Interviewer: The target is a NUMOD4 domain-containing protein, and the site mixes greasy and aromatic side chains with charged ones, many on loops. How does a helical minibinder cover the nonpolar surface while accommodating the charges? These are the sequences.

Target: MTNIVMTDEIWKDIEGYDGRYMVSNYGRVKNCQRNKLMSCSVKSATGYREVCLQHPIFGQKNLLVHRLVAFAFIPNPDNLPCVNHIDEVRSNSHSINLEWCTYQYNNEYSQSKVVMFISPLDEVVEVKCLRRFCRENNLDQSAMRLVLLGKRVQHKGWRSCNA

Starting binder: DDEDEEYRAFLLRIFEFLFERYRRTDDEDERRALIQRMKEVTRELAESLPREARRETLKLAEMDNESFMRFVEMVLGRPQ

In silico complex, binder last:
Amino acid sequence: MTNIVMTDEIWKDIEGYDGRYMVSNYGRVKNCQRNKLMSCSVKSATGYREVCLQHPIFGQKNLLVHRLVAFAFIPNPDNLPCVNHIDEVRSNSHSINLEWCTYQYNNEYSQSKVVMFISPLDEVVEVKCLRRFCRENNLDQSAMRLVLLGKRVQHKGWRSCNA
Amino acid sequence: DDEDEEYRAFLLRIFEFLFERYRRTDDEDERRALIQRMKEVTRELAESLPREARRETLKLAEMDNESFMRFVEMVLGRPQ
């Protein structure tokens, strides 16, 4: 049964809450006393999905669902602080989409993918780390990301290869 | 009782202070001592709780150090 597979929904206790709450590998949270799913809202400022849990001594806490999933389902032997979303969709808390990582890795993850631009001189340029590239070339990383997504035509003459 | 609520708030502030020190030190002996102090504060907080919540809270203090700190990081930590 080694390949039962992340497609089945699996539920685990959220440790430290004495069986009061469970989290699934799909990023759902339930109140076990009421057997009811918890409302998990997406915070517009960050894009992260949050849930409000009650603890007898720490009180009401808004916790990040992707971190609850990672604590429950993903081993962290190196005690890394951050949880990265592999597909870069911050509301996708499915366990297969998550990995423990350093602060630096998490901040630079989207730039480690190879992307292609057309330069202001009409040359195709391969970019391996978008954040570093933008820093070194005085470009706005957010604007360059919008160009890649097809939501912006150009930034300082830089254009998408496929737009 | 207002006095009980103020004492609980004081204990929670102490807990958070201990956690802050824990995060800043590289000394393993100091880290271990800070964990024990956080567990002691947890036990003191349990004294102010109804019986069922008291039992739940005491279970936290009885966890091994790694599990206890994993929980503390989950609840009080702020990394993304």

Designer: We can follow that through mutations in the binder, comparing each design with the baseline, the best so far. Every structure and outcome here is a computed view of the interface, not a laboratory measurement.

Interviewer: Should leucine 60 to tryptophan with phenylalanine 71 to methionine bind worse than the baseline?

Designer: Yes, it is predicted to. The binder's Phe71 lies against the target's Gly16, Tyr17, His55 and Phe58, whereas methionine only grazes Glu15 and Gly16. Trp60 reaches the target's His55, but salt bridges to its Asp18 and Arg20 disappear. Losing the aromatic ring at 71 may matter, though either mutation could contribute.

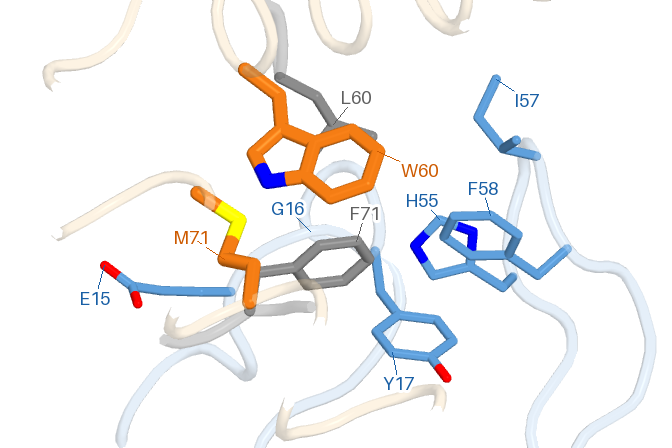
Phenylalanine 71 to methionine and leucine 60 to tryptophan near the target's Tyr17, His55 and Phe58, with old side chains gray, new ones orange and target residues blue. The close-ups each come from a single predicted structure, whose polar contacts are dashed; some don't hold up in repeat predictions, and the text doesn't count them.

Interviewer: Would glutamate 73 to serine with valine 75 to phenylalanine be preferred?

Designer: No, predicted binding is far worse, with no reliable placement of the binder. Its Glu73 hardly touches the target, but Val75 nestles against the target's Phe58 and Lys61, where a ring may be too bulky.

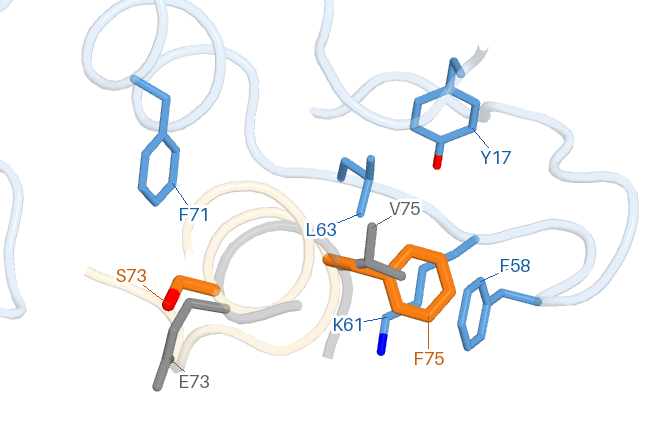
Valine 75 to phenylalanine and glutamate 73 to serine, with the target's Phe58, Lys61 and Phe71.

Interviewer: Should proline 79 to histidine be avoided?

Designer: No, it boosts predicted binding and becomes the baseline. In the binder's tail, histidine keeps proline's backbone hydrogen bond to the target's Arg67 and its contacts with Pro81 and Tyr103. It gives up packing against Arg67 but adds a hydrogen bond to Tyr103. A ring that both packs and hydrogen bonds seems to suit this spot.

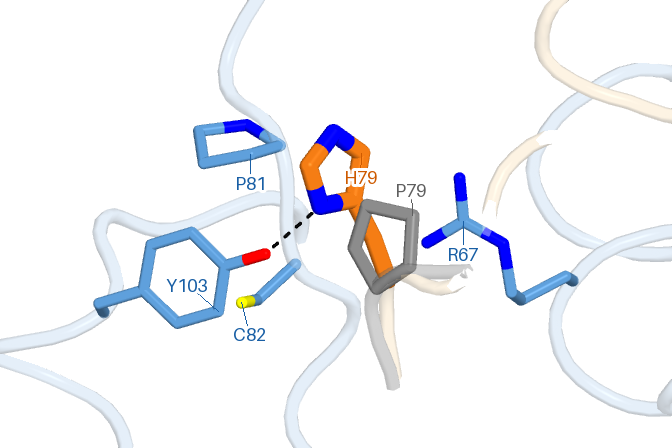
Proline 79 to histidine, with the target's Arg67, Pro81 and Tyr103.

Interviewer: Would arginine 70 to tyrosine with valine 75 to isoleucine hurt the binder's grip?

Designer: Yes, it is expected to weaken it. Position 70 trades a salt bridge with the target's Glu15 for contact with the target's Phe71 and a hydrogen bond to its Asn76 backbone. Ile75 touches the target's Leu63 instead of Lys61, and the binder's Leu76 leaves the target's Phe58. The new contacts apparently fail to repay the losses.

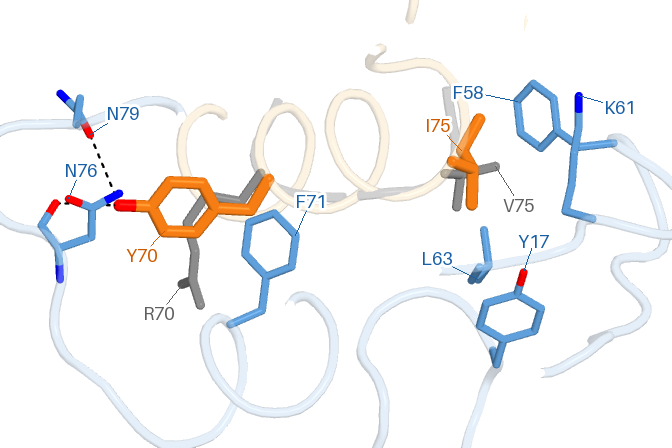
Valine 75 to isoleucine and arginine 70 to tyrosine, with the target's Phe58, Leu63, Phe71 and Asn76.

Interviewer: Should phenylalanine 71 to tyrosine alone bind worse?

Designer: Yes, far worse in the prediction, which cannot settle on a complex. The only addition is a hydroxyl. I infer that the pocket formed by the target's Gly16, Tyr17, His55 and Phe58 lacks room or a partner for it.

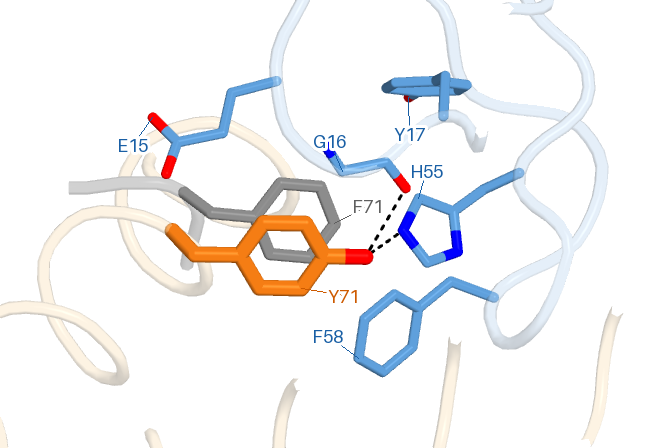
Phenylalanine 71 to tyrosine, with the target's Gly16, Tyr17, His55 and Phe58.

Interviewer: Is leucine 60 to methionine with valine 75 to asparagine preferable?

Designer: No, the baseline is predicted to bind far better, and this design's position is uncertain. The binder's Leu60 is peripheral, while Val75 meets the target's Tyr17, Phe58 and Lys61. Burying a polar amide there could be costly, though the pair leaves that unproven.

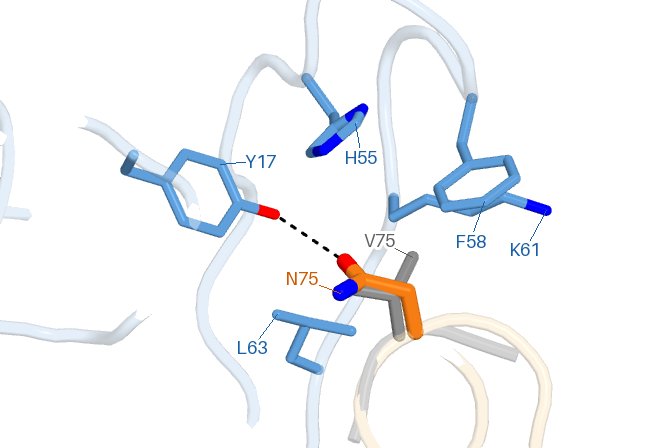
Valine 75 to asparagine, with the target's Tyr17, Phe58 and Lys61.

Interviewer: Should we avoid phenylalanine 15 to tryptophan with phenylalanine 71 to glutamate?

Designer: Yes, predicted binding drops sharply, leaving no trustworthy arrangement. Both original rings touch the target's Phe58. Tryptophan may crowd it, and glutamate would put a charge into an aromatic pocket near the target's acidic Glu15.

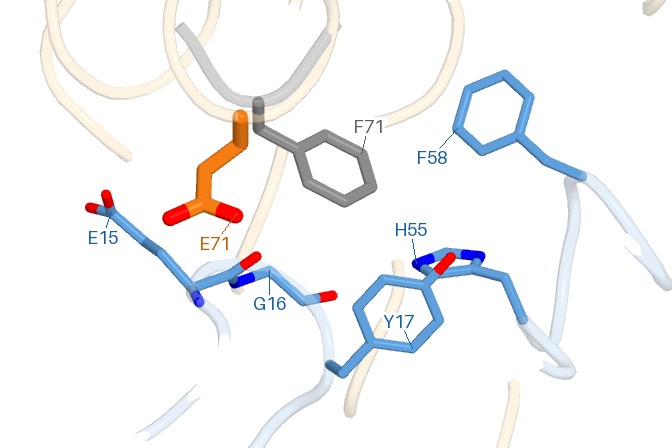
Phenylalanine 71 to glutamate laid onto the earlier design's pose, with the target's Glu15, Tyr17 and Phe58.

Interviewer: Would tyrosine 7 to arginine with glutamate 56 to glutamine loosen the grip?

Designer: No, modelled binding improves, and both enter the baseline. The binder's Glu56 forms a salt bridge with the target's Arg20 but sits close to the like charge of Asp18. Glutamine still touches Asp18, shedding both bridge and repulsion, plausibly a good trade. Neither residue at 7 makes steady target contact, though an indirect effect remains possible.

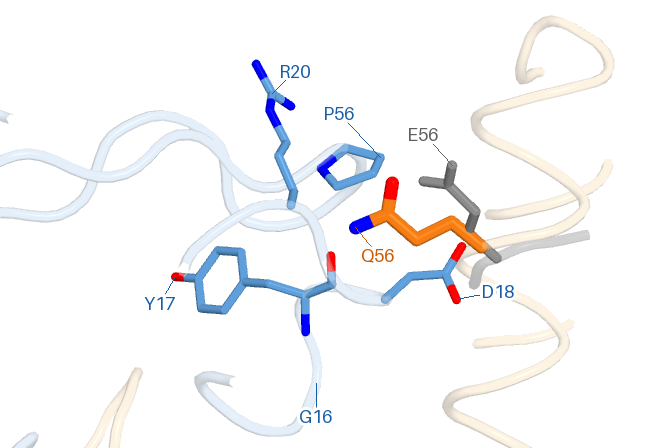
Glutamate 56 to glutamine, with the target's Asp18 and Arg20.

Interviewer: Should leucine 60 to phenylalanine bind worse?

Designer: No, it is predicted to bind about the same, so leucine stays. The ring rests on the target's His55, Ile57 and Phe58, which leucine only brushes. Elsewhere contacts come and go, with the binder's Met74 leaving the target's Tyr17, for example, so gains and losses may cancel.

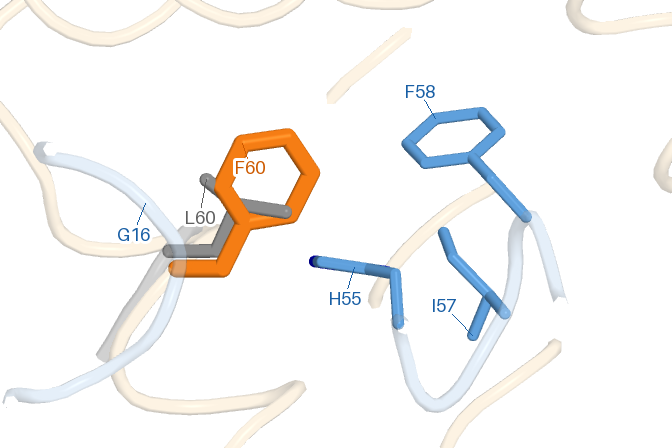
Leucine 60 to phenylalanine, with the target's His55, Ile57 and Phe58.

Interviewer: Would leucine 49 to lysine be preferred?

Designer: No, the prediction favors the baseline. This binder loop leucine skims the target's Pro56 and Ile57. Lysine hydrogen bonds to that proline's backbone, but the binder's Arg8 loses its own bond there. The exchange seems to gain nothing while bringing more charge beside a nonpolar patch.

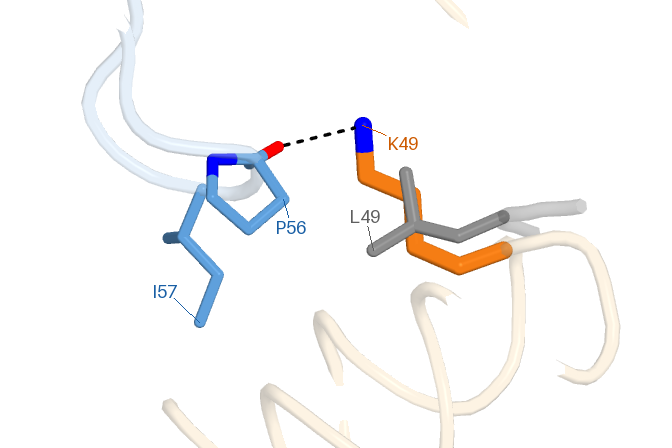
Leucine 49 to lysine, with the target's Pro56 and Ile57.

Interviewer: Should leucine 49 to phenylalanine with methionine 74 to arginine be avoided?

Designer: Yes, expected binding falls steeply, and no dependable binding mode emerges. The binder's Met74 sits among the target's Ile14, Tyr17, Leu68 and Phe71. A charge in that greasy hollow is my main suspect, although the ring at 49 could contribute.

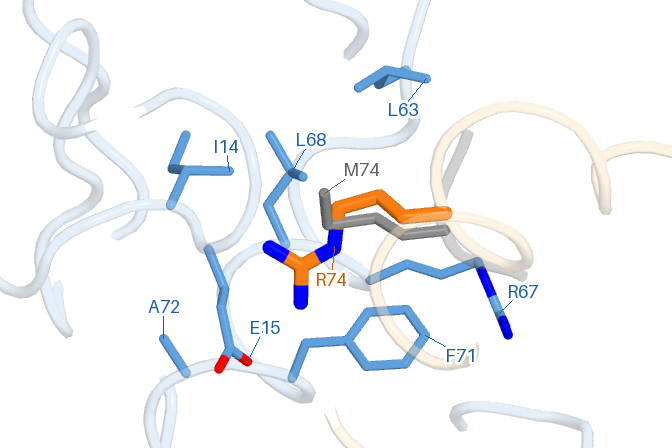
Methionine 74 to arginine laid onto the earlier design's pose, with the target's Ile14, Leu68 and Phe71.

Interviewer: Would phenylalanine 71 to lysine with valine 75 to threonine hurt?

Designer: Yes, severely, according to the prediction, and the docking becomes uncertain. Both original side chains touch the target's Tyr17 and Phe58. Threonine preserves valine's shape but adds a hydroxyl, and lysine adds charge, so both probably suit these rings poorly.

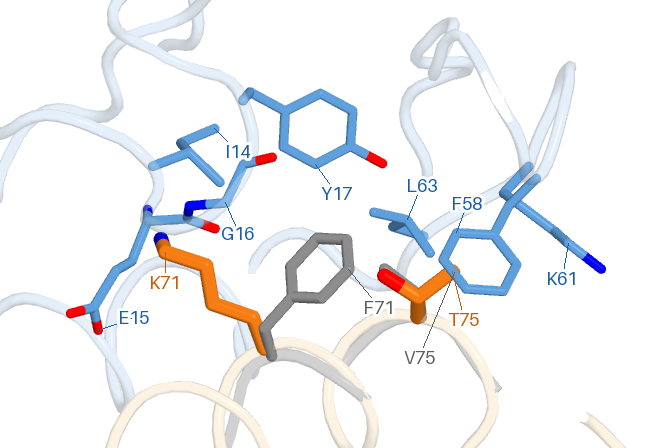
Phenylalanine 71 to lysine and valine 75 to threonine laid onto the earlier design's pose, with the target's Tyr17 and Phe58.

Interviewer: Should glutamine 56 to tyrosine with methionine 74 to tryptophan bind worse?

Designer: Yes, it is predicted to be far worse, without a convincing complex. Rigid tryptophan may not fit where flexible methionine lies against the target's Ile14 and Leu68. Tyrosine also brings bulk beside the target's Asp18, so the cause is unresolved.

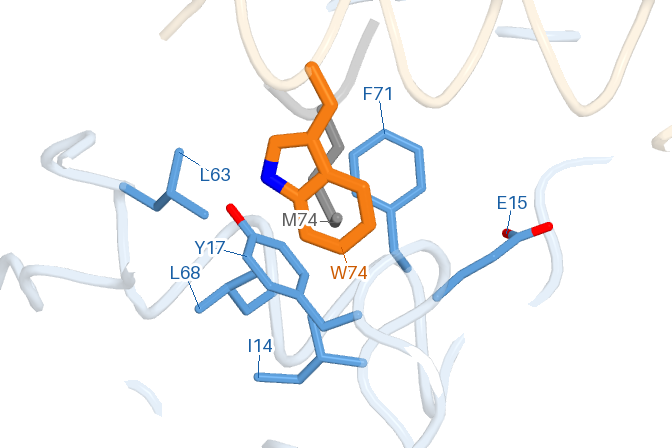
Methionine 74 to tryptophan, with the target's Ile14, Tyr17, Leu68 and Phe71.

Interviewer: Would glutamine 56 to serine with threonine 57 to valine be preferred?

Designer: Yes, it is predicted to bind better, and both carry forward. Serine adds a hydrogen bond to the target's Asp18, against which the binder's Lys59 now also packs. Valine keeps threonine's contact with the target's Ile57 and adds Pro56, although the binder's Arg8 loses its bond there. Each plausibly matches its neighbor: a donor by the acid, hydrocarbon by the nonpolar loop.

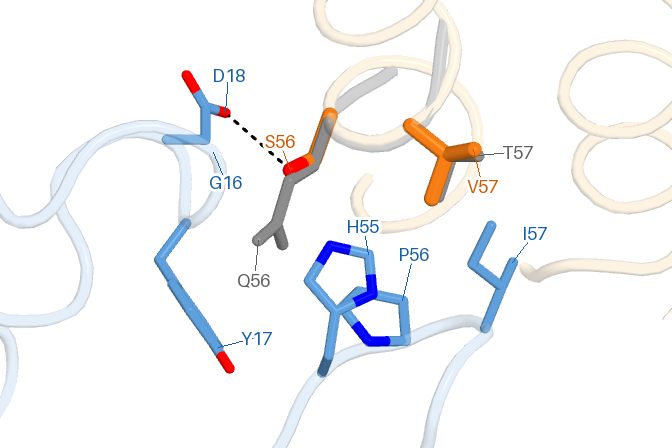
Threonine 57 to valine and glutamine 56 to serine, with the target's Asp18, Pro56 and Ile57.

Interviewer: Should we avoid phenylalanine 15 to valine with alanine 53 to glycine?

Designer: Yes, computed binding drops. Valine no longer reaches the target's Phe58, and glycine loses alanine's faint contact with its Pro56. Besides removing surface, glycine may destabilize the binder's third helix.

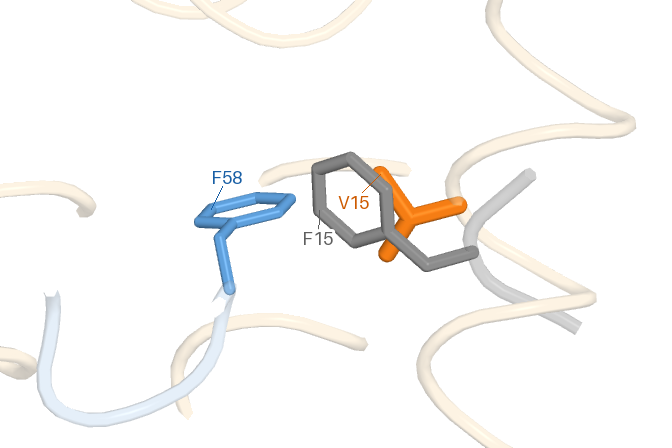
Phenylalanine 15 to valine, with the target's Phe58.

Interviewer: Would leucine 45 to tyrosine with glutamate 73 to aspartate hurt the grip?

Designer: Yes, predicted binding is far weaker. Tyr45 keeps leucine's contact with the target's Ile57 and hydrogen bonds to the backbone of Pro56 and Ile57. Asp73 forms a salt bridge with the target's Arg67, which glutamate only grazes. The binder loses Ser56's bond to the target's Asp18 and Val75's contact with its Tyr17, but the contacts do not explain so large a drop.

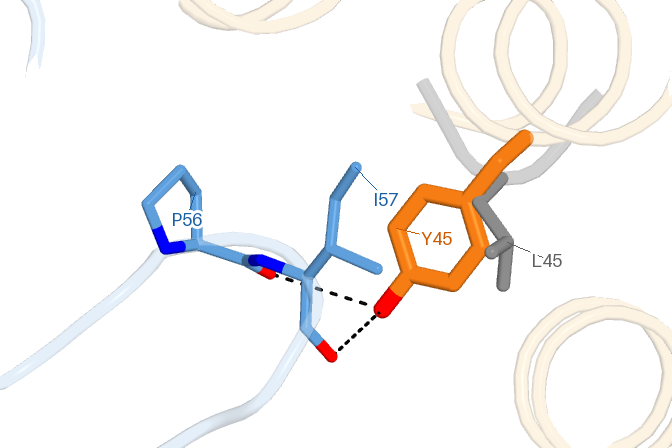
Leucine 45 to tyrosine, with the target's Pro56 and Ile57.

Interviewer: Should serine 56 to asparagine with phenylalanine 71 to asparagine bind worse?

Designer: Yes, far worse by prediction. Asn56 preserves the hydrogen bond to the target's Asp18, though the binder's Lys59 loses its salt bridge there. Asn71 touches the target's Glu15 and bonds to the Gly16 backbone, abandoning Tyr17, His55 and Phe58. A hydrogen bond seems a poor substitute for that aromatic packing.

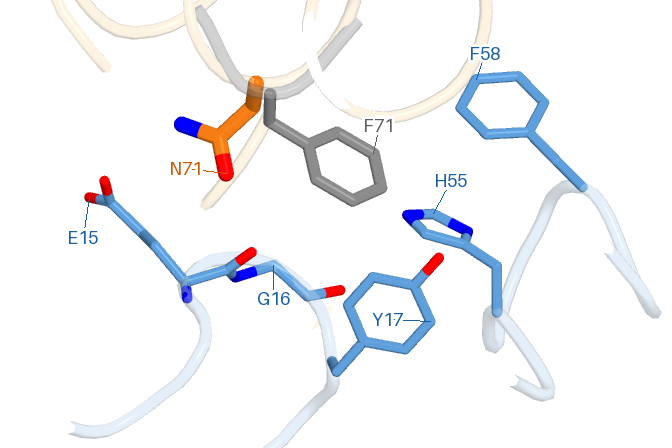
Phenylalanine 71 to asparagine, with the target's Gly16, Tyr17, His55 and Phe58.

Interviewer: Is serine 67 to tyrosine with methionine 74 to tyrosine preferable?

Designer: No, the baseline is expected to bind better. Either residue at 67 merely brushes the target's Glu15. Tyr74 keeps methionine's partners and adds the target's Leu63 and a hydrogen bond to the Glu15 backbone, but the binder's Val75 leaves the target's Tyr17. The larger ring may disturb neighboring packing.

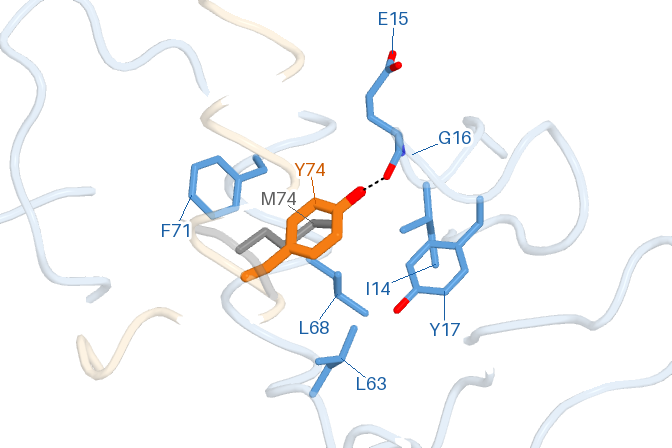
Methionine 74 to tyrosine, with the target's Glu15, Tyr17, Leu63 and Leu68.

Interviewer: Which design comes out best overall?

Designer: The one combining tyrosine 7 to arginine, glutamate 56 to serine, threonine 57 to valine and proline 79 to histidine. It is predicted to bind far better than the start, with a confidently modelled interface.

Final binder: DDEDEERRAFLLRIFEFLFERYRRTDDEDERRALIQRMKEVTRELAESLPREARRSVLKLAEMDNESFMRFVEMVLGRHQ

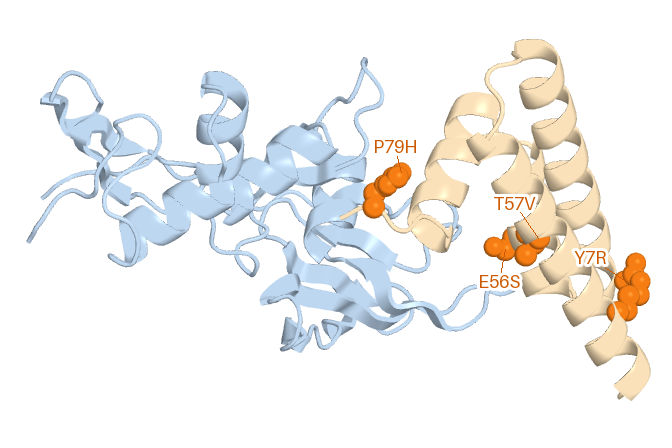
The final complex, with the target pale blue, the binder pale orange and side chains that differ from the start as orange spheres.

Interviewer: What does this target want from a binder?

Designer: The predictions favor a closely fitted nonpolar center on the fourth helix: Phe71 in the target's aromatic pocket, flexible Met74 in its greasy hollow, and compact Val75 against its Tyr17 and Phe58. The binder's Leu12, Phe15 and Leu76 also surround the target's Phe58, while Leu45 and Val57 cover its Ile57. At the edges, they favor a small neutral hydrogen bond donor at 56 and Lys59 beside the target's Asp18, and histidine at 79 against its Tyr103.

They argue against an acid next to the target's Asp18, and against charge, polarity or extra bulk at binder positions 71, 74 and 75, although only tyrosine at 71 appears there without a second mutation. They also discourage adding hydrogen bonds at the expense of that central packing.